# Shaping a minibinder against a ribonuclease HI family protein

The target is a ribonuclease HI family protein from a candidate division WOR-3 bacterium.

Target sequence: MRKCELYIDGSSRGNPGEAGCGFVIYSEGKKLLEKSIYLGVKTNNEAEYFGLIEALKAAREVGCEEIMVYSDSELLVNQINGVYKVRALNLKPLRDEALSLLKFFKKWQITHINREQNFETDFLAKKVSKEGKDGKE

Starting binder: QRPLTPEEREARTALKPRARALLRRQGIPYRSERFRFDPRRNAWVLDARDARGRLVAEVSLFQ

All structures and outcomes here are predicted by computer models, and none has been checked by experiment.

## The paired strands and the neighbouring helix

Q: The first step makes R54I/V56A/A57P/E58M in the binder's third strand and the loop before it. How does it fare?

A: It comes out far behind the start in the prediction, with no reliable placement on the target. Binder Val56 and Glu58 originally form backbone hydrogen bonds with target Tyr38 and Ser36, and Glu58 makes a salt bridge to target Lys127. Proline between them probably distorts the strand, and methionine cannot keep the bridge, though no swap is isolated.

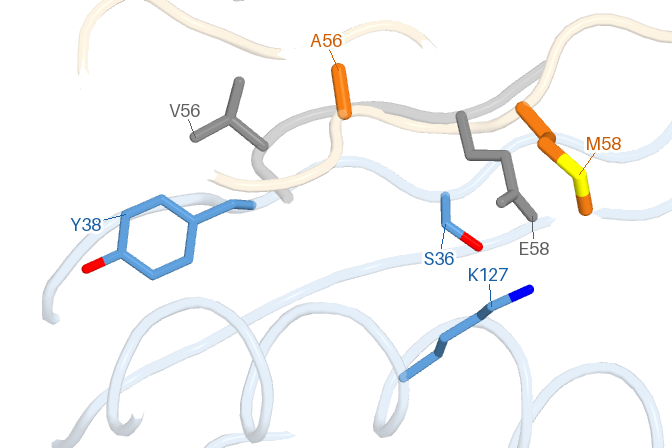
E58M and V56A laid onto the earlier pose, with old side chains gray, new ones orange, and target Ser36, Tyr38 and Lys127 blue. Each close-up shows one of several predicted models, with close polar atoms joined by dashes; the description keeps to bonds found in a majority of the models.

Q: What does R54Q/F62I do to the starting design?

A: The pair falls far behind, and its docking is uncertain. In the start, binder Arg54 hydrogen-bonds to the backbone of target Gly132, while binder Phe62 lies across target Lys31 through Glu34. Isoleucine may cover that stretch less well than a broad ring.

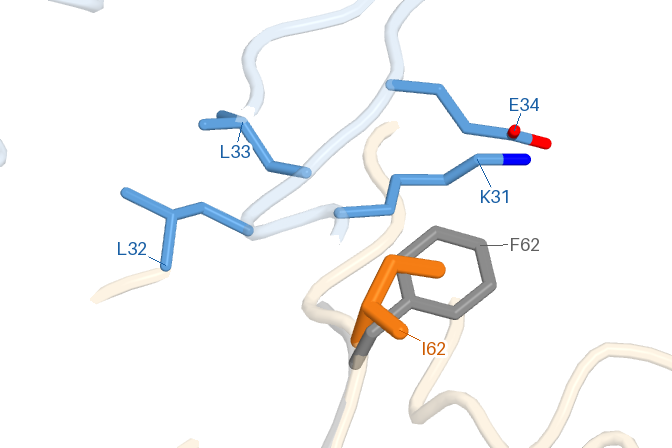
F62I beside target Lys31, Leu32, Leu33 and Glu34.

Q: How about R18Q/R25E/L55I/F62V, which also involves the binder's first helix?

A: This too lands far behind, without a dependable pose. Binder Arg25 pairs with target Glu61, so glutamate could turn attraction into repulsion. Valine also offers much less surface than Phe62. The start remains the running best.

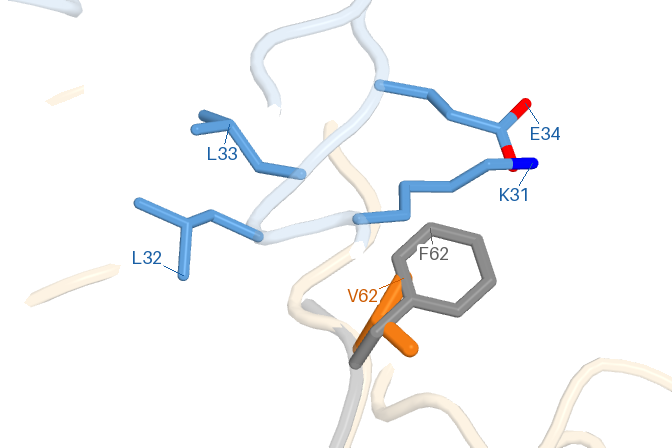
F62V with target Lys31 through Glu34.

Q: Where does R25Q/S60T, in the helix and third strand, leave the design?

A: It comes out ahead in the prediction and becomes the running best. Binder Gln25 gives up the salt bridge to target Glu61 and only grazes target Ile37. Binder Thr60 keeps serine's backbone bond to target Glu34. The contacts do not explain the gain, though threonine's preference for strands may steady the pairing.

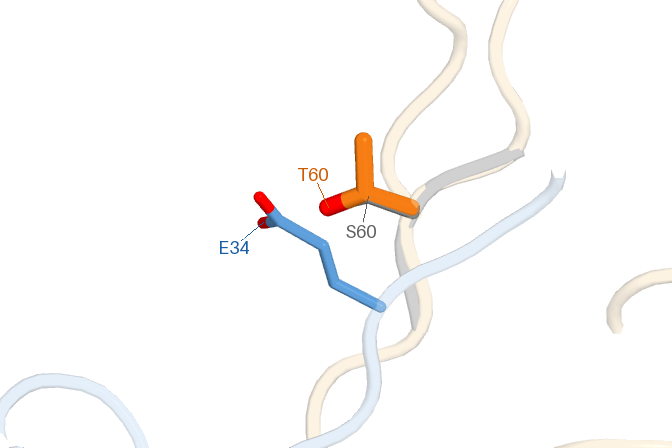
S60T next to target Glu34.

Q: What follows from adding L23F/V59T?

A: The design slips behind and is set aside. Both binder positions keep their contact with target Lys35, faint at 23 and closer at 59, but binder Leu22 loses its packing against target Leu33. A bulkier helix residue or a more polar strand residue might disturb the local fit.

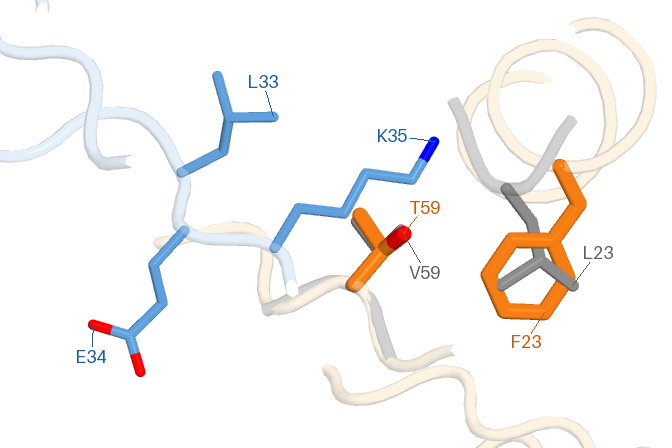
V59T and L23F near target Lys35, Glu34 and Leu33.

Q: Does L61I, alone in the third strand, change the prediction?

A: It comes out level, and Leu61 stays. Either side chain only brushes target Leu32 and Leu33, so rearranging its branches probably matters little.

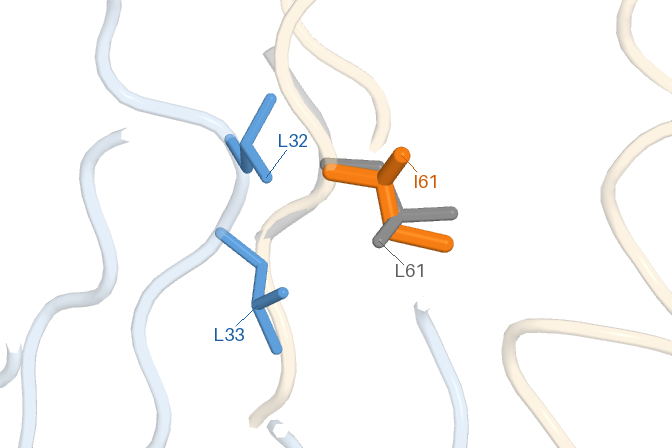
L61I alongside target Leu32 and Leu33.

Q: What is predicted for L23N/R24E/T60E/F62P?

A: It finishes far behind, with no trustworthy arrangement of the complex. In the running best, binder Thr60 and Phe62 pair through their backbones with target Glu34 and Leu32. Proline lacks both the aromatic ring and a backbone amide hydrogen, and Glu60 would bring negative charge near target Glu34. Either could contribute.

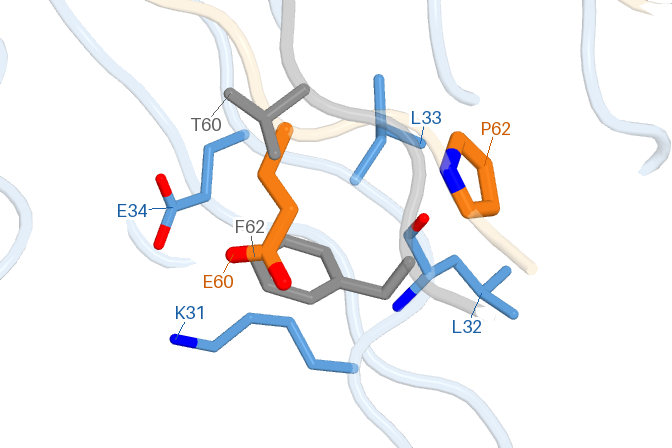
F62P and T60E laid onto the earlier pose, with target Lys31 through Glu34.

## The helix face and the flanking loops

Q: How does K16Y/A21R/F37L/E58S compare with the running best?

A: It comes out ahead, and all four swaps are carried forward. Where binder Ala21 hardly reaches target Glu61, Arg21 rests against it and forms a salt bridge. Binder Ser58 keeps the backbone bond to target Ser36 while giving up the bridge to target Lys127. Binder Tyr16 and Leu37 make no lasting target contact. The new charge pair is a plausible cause, but it is not tested alone.

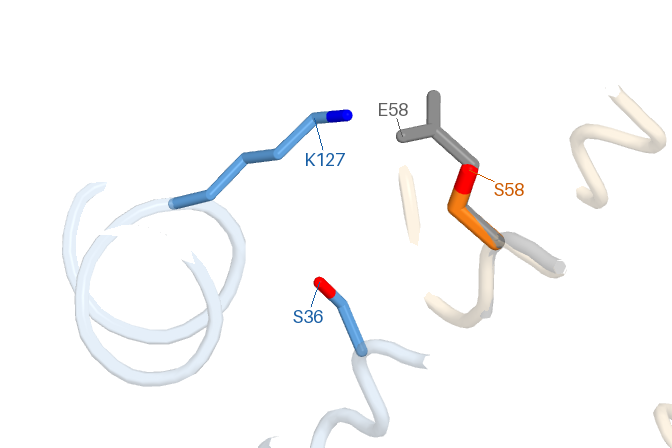
E58S with target Ser36 and Lys127.

Q: The next step makes Q25N/Q26L/I28P/R41E in the helix and loops. What happens?

A: The prediction puts it behind. Binder Gln25, which by now hydrogen-bonds to the backbone of target Lys57, loses that bond as the shorter asparagine. Binder Glu41 loses arginine's salt bridge to target Glu34, and Pro28 only skims target Tyr38. Binder Leu26 adds contact with target Lys35 and Glu54, apparently too little to compensate.

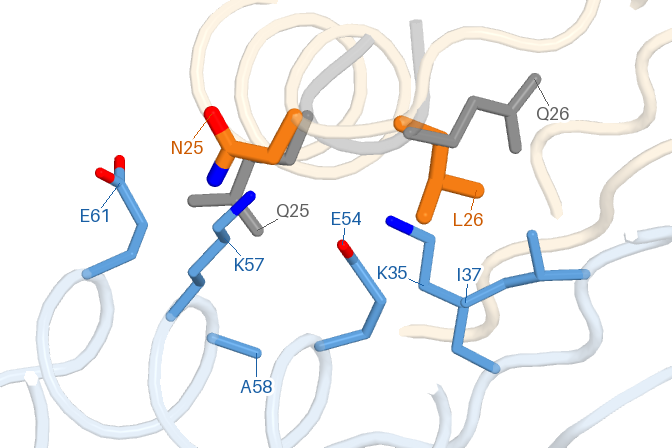
Q25N and Q26L among target Lys35, Ile37, Glu54 and Lys57.

Q: What does the helix swap Q26S do by itself?

A: It moves ahead and becomes the running best. Serine still sits against target Ile37, while the backbone of binder Leu23 gains a hydrogen bond to target Lys35 and binder Ile28 settles against target Tyr38. The smaller side chain may let its neighbours approach more closely.

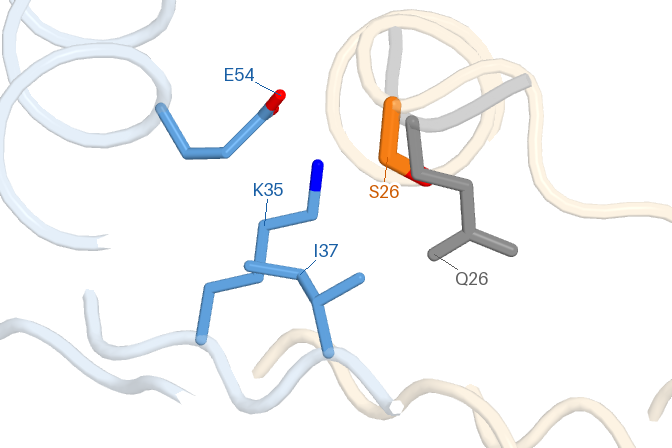
Q26S near target Lys35, Ile37 and Glu54.

Q: And L55H, in the loop before the third strand?

A: The result is about even, so Leu55 is kept. Histidine trades leucine's contacts with target Lys127 and Val128 for one with Glu131. Binder Arg41 gains a salt bridge to target Glu120, while binder Leu23 loses its bond to target Lys35. These shifts may cancel.

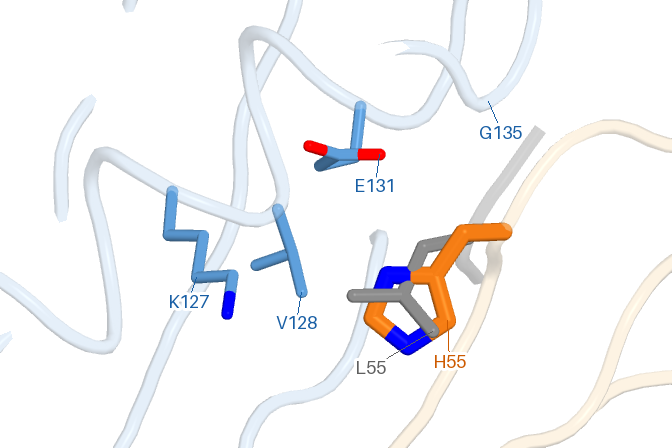
L55H beside target Lys127, Val128 and Glu131.

## The strand's end and the rim of the interface

Q: How does the design respond to L22D/R41M/T60S/F62I?

A: It drops far behind and cannot be placed with confidence. Binder Leu22 normally nestles against target Leu33, Ala58 and Glu61, a partly nonpolar, partly acidic patch that should suit aspartate poorly. The binder also gives up the Arg41 charge, the Thr60 methyl group and the Phe62 ring, so the blame cannot be assigned.

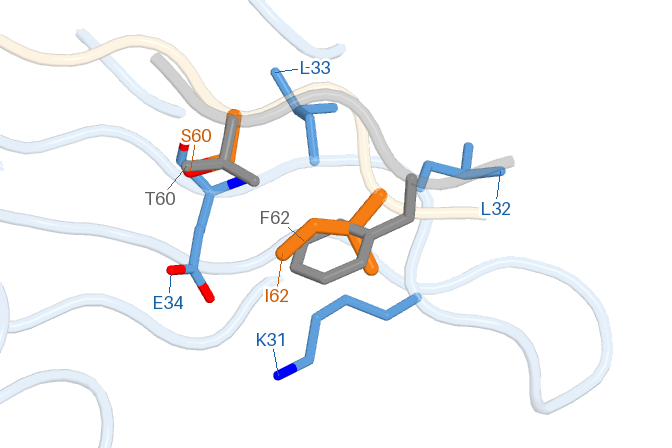
F62I and T60S laid onto the earlier pose beside target Lys31 through Glu34.

Q: Where does R21A/Q25E/S26Q/F62K land?

A: Far behind in the prediction, with its binding geometry unresolved. It removes binder Arg21's salt bridge to target Glu61 and reverses the favorable Q26S. Lysine at binder position 62 would also put a flexible, positive chain near target Lys31 in place of a flat ring.

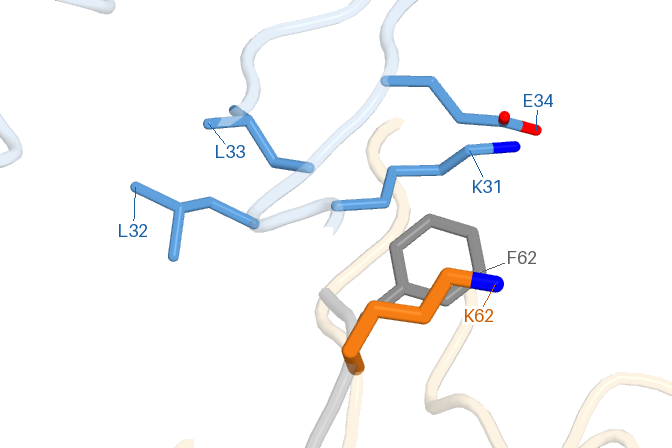
F62K laid onto the earlier pose, with target Lys31, Leu32, Leu33 and Glu34.

Q: What comes of E7A/I28V?

A: It runs level and is not adopted. Binder position 7, in the helix, has no steady contact either way. In the loop, Val28 touches target Tyr38 more lightly than isoleucine does, suggesting that this contact contributes little.

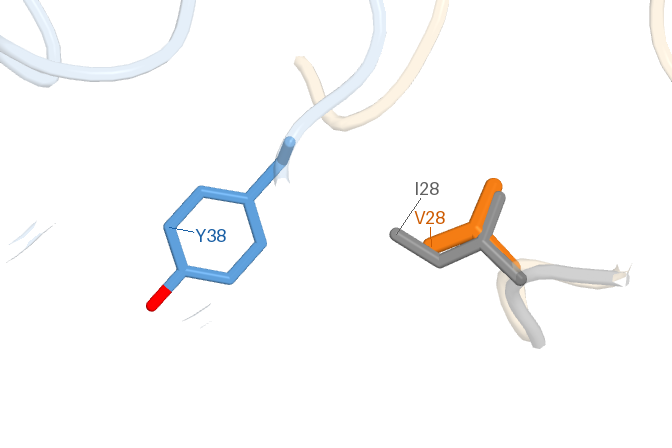
I28V next to target Tyr38.

Q: Does the loop swap D50Y make a difference?

A: The prediction is essentially unchanged, and Asp50 stays. Neither side chain holds a lasting contact with the target, so the added ring seems to find nothing useful to rest on.

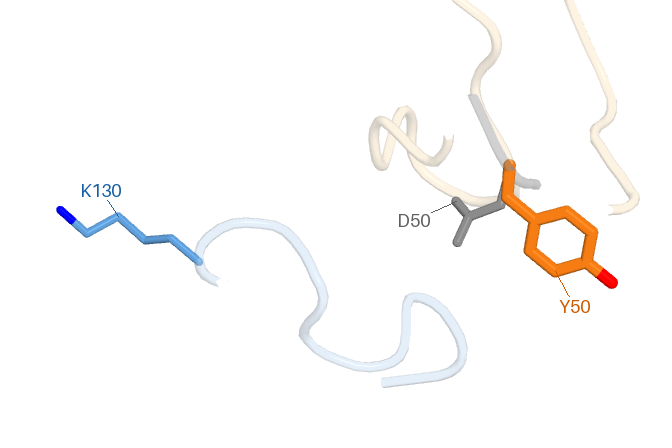
D50Y shown with target Lys130.

Q: What about S58G, within the third strand?

A: It ties with the running best, which keeps serine. Glycine preserves the backbone hydrogen bond to target Ser36, as glutamate and serine both do. This position appears to work mainly through its main chain.

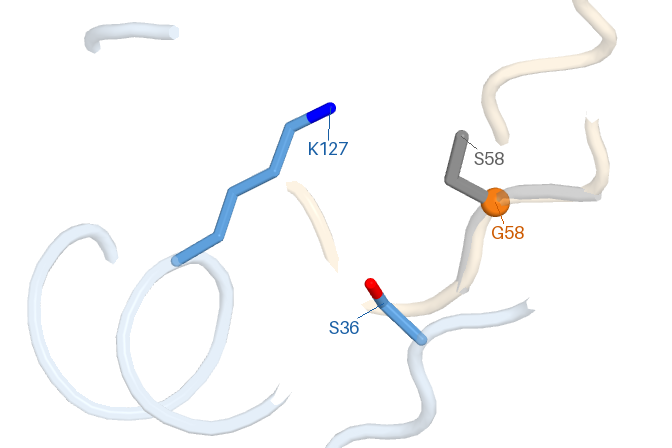
S58G near target Ser36 and Lys127.

Q: How does R21I/L23Y/S26K/F62L turn out?

A: It comes out far behind, and no convincing pose emerges. Isoleucine cannot reproduce binder Arg21's bridge to target Glu61, and tyrosine and lysine may crowd the helix near target Lys35 and Ile37. Leucine keeps binder position 62 nonpolar but lacks the ring's shape. These effects cannot be separated.

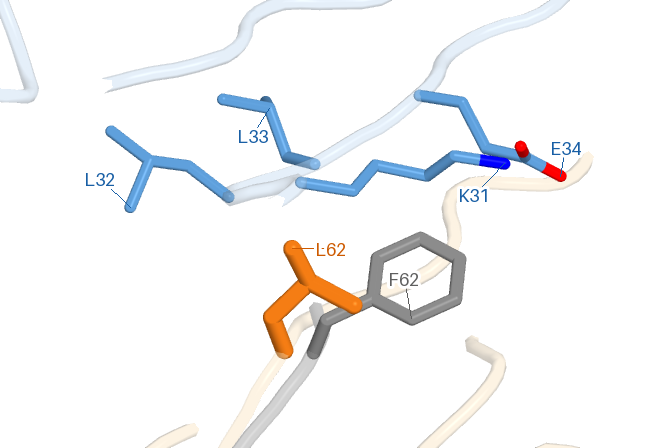
F62L against target Lys31 through Glu34.

## Contacts with the target's helices

Q: What is the effect of R21N/R54K/L55R/A57E?

A: It comes out roughly level and is not carried forward. Binder Asn21 loses the bridge to target Glu61, but Glu57 forms one with target Lys35. Binder Arg55 bridges to target Glu131 while sitting close to the like charge of target Lys127. Binder Lys54 reaches target Tyr38, Gly132 and the Val128 backbone, where Arg54 by now has no steady contact. Gains and losses seem to balance.

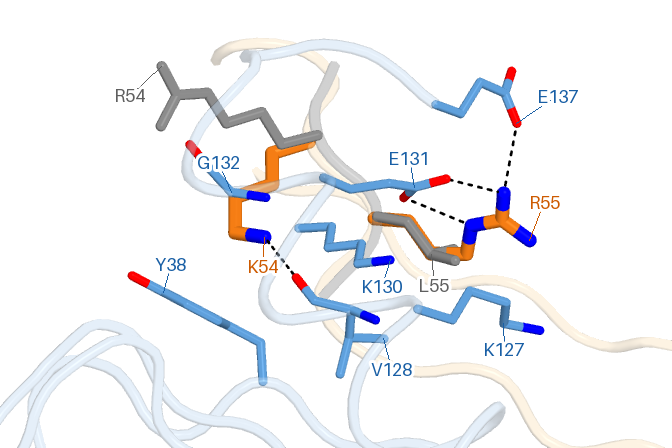
L55R and R54K among target Tyr38, Lys127, Val128, Glu131 and Gly132.

Q: How does L22D/L55R fare?

A: It trails far behind in the prediction. Binder Asp22 keeps its backbone bond to target Lys35 and adds a salt bridge there, but loses leucine's packing against target Leu33, Ala58 and Glu61. Binder Arg21, Leu23 and Gln25 lose contacts too. Arg55 behaves as it does in the previous, level step, which points to L22D as the likely cause: a charge pair seems a poor substitute for this nonpolar fit.

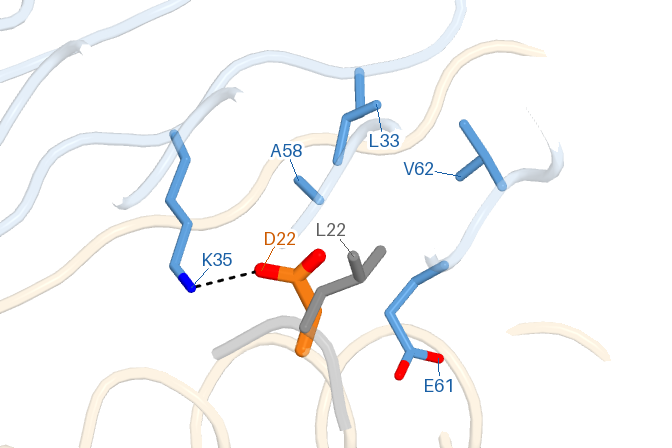
L22D surrounded by target Leu33, Lys35, Ala58, Glu61 and Val62.

## The interface as a whole

The overall best design combines R25Q/S60T, K16Y/A21R/F37L/E58S and Q26S, and comes out far ahead of the start with a confidently predicted interface.

Final binder: QRPLTPEEREARTALYPRARRLLRQSGIPYRSERFRLDPRRNAWVLDARDARGRLVASVTLFQ

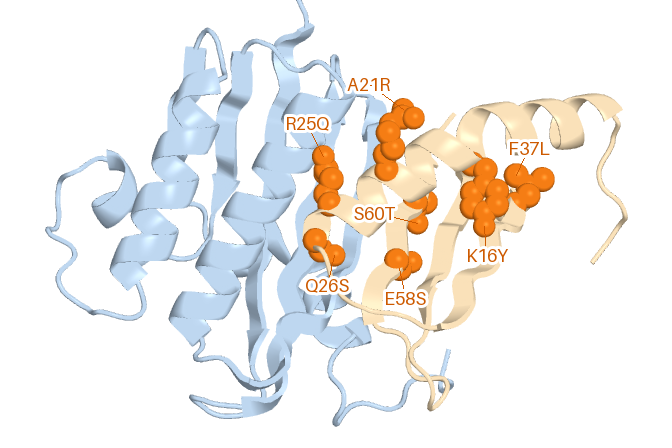
The whole final complex, with the target pale blue, the binder pale orange and side chains that differ from the start as orange spheres.

The predictions favor a binder strand that pairs with the target's strand, joining binder positions 56, 58, 60 and 62 to target Tyr38, Ser36, Glu34 and Leu32. Valine at 56 and threonine at 60 fit this role, and 58 can be small. Phenylalanine is the safest choice at 62: every variant replacing it falls far behind, although each carries other swaps too.

On the binder's helix, they favor nonpolar Leu22 against target Leu33 and Ala58, and a small serine at 26 beside target Ile37. Binder Arg21, facing target Glu61, and Gln25, reaching the backbone of target Lys57, both belong to combinations that come out ahead. Binder positions 28, 50, 55 and 61 tolerate some variation.

The predictions argue against a charge at binder position 22 and, less directly, against proline in the pairing strand, extra bulk at 23 or 26, and loss of the ring at 62. They favor adding salt bridges only where the backbone pairing and the nonpolar fit stay intact.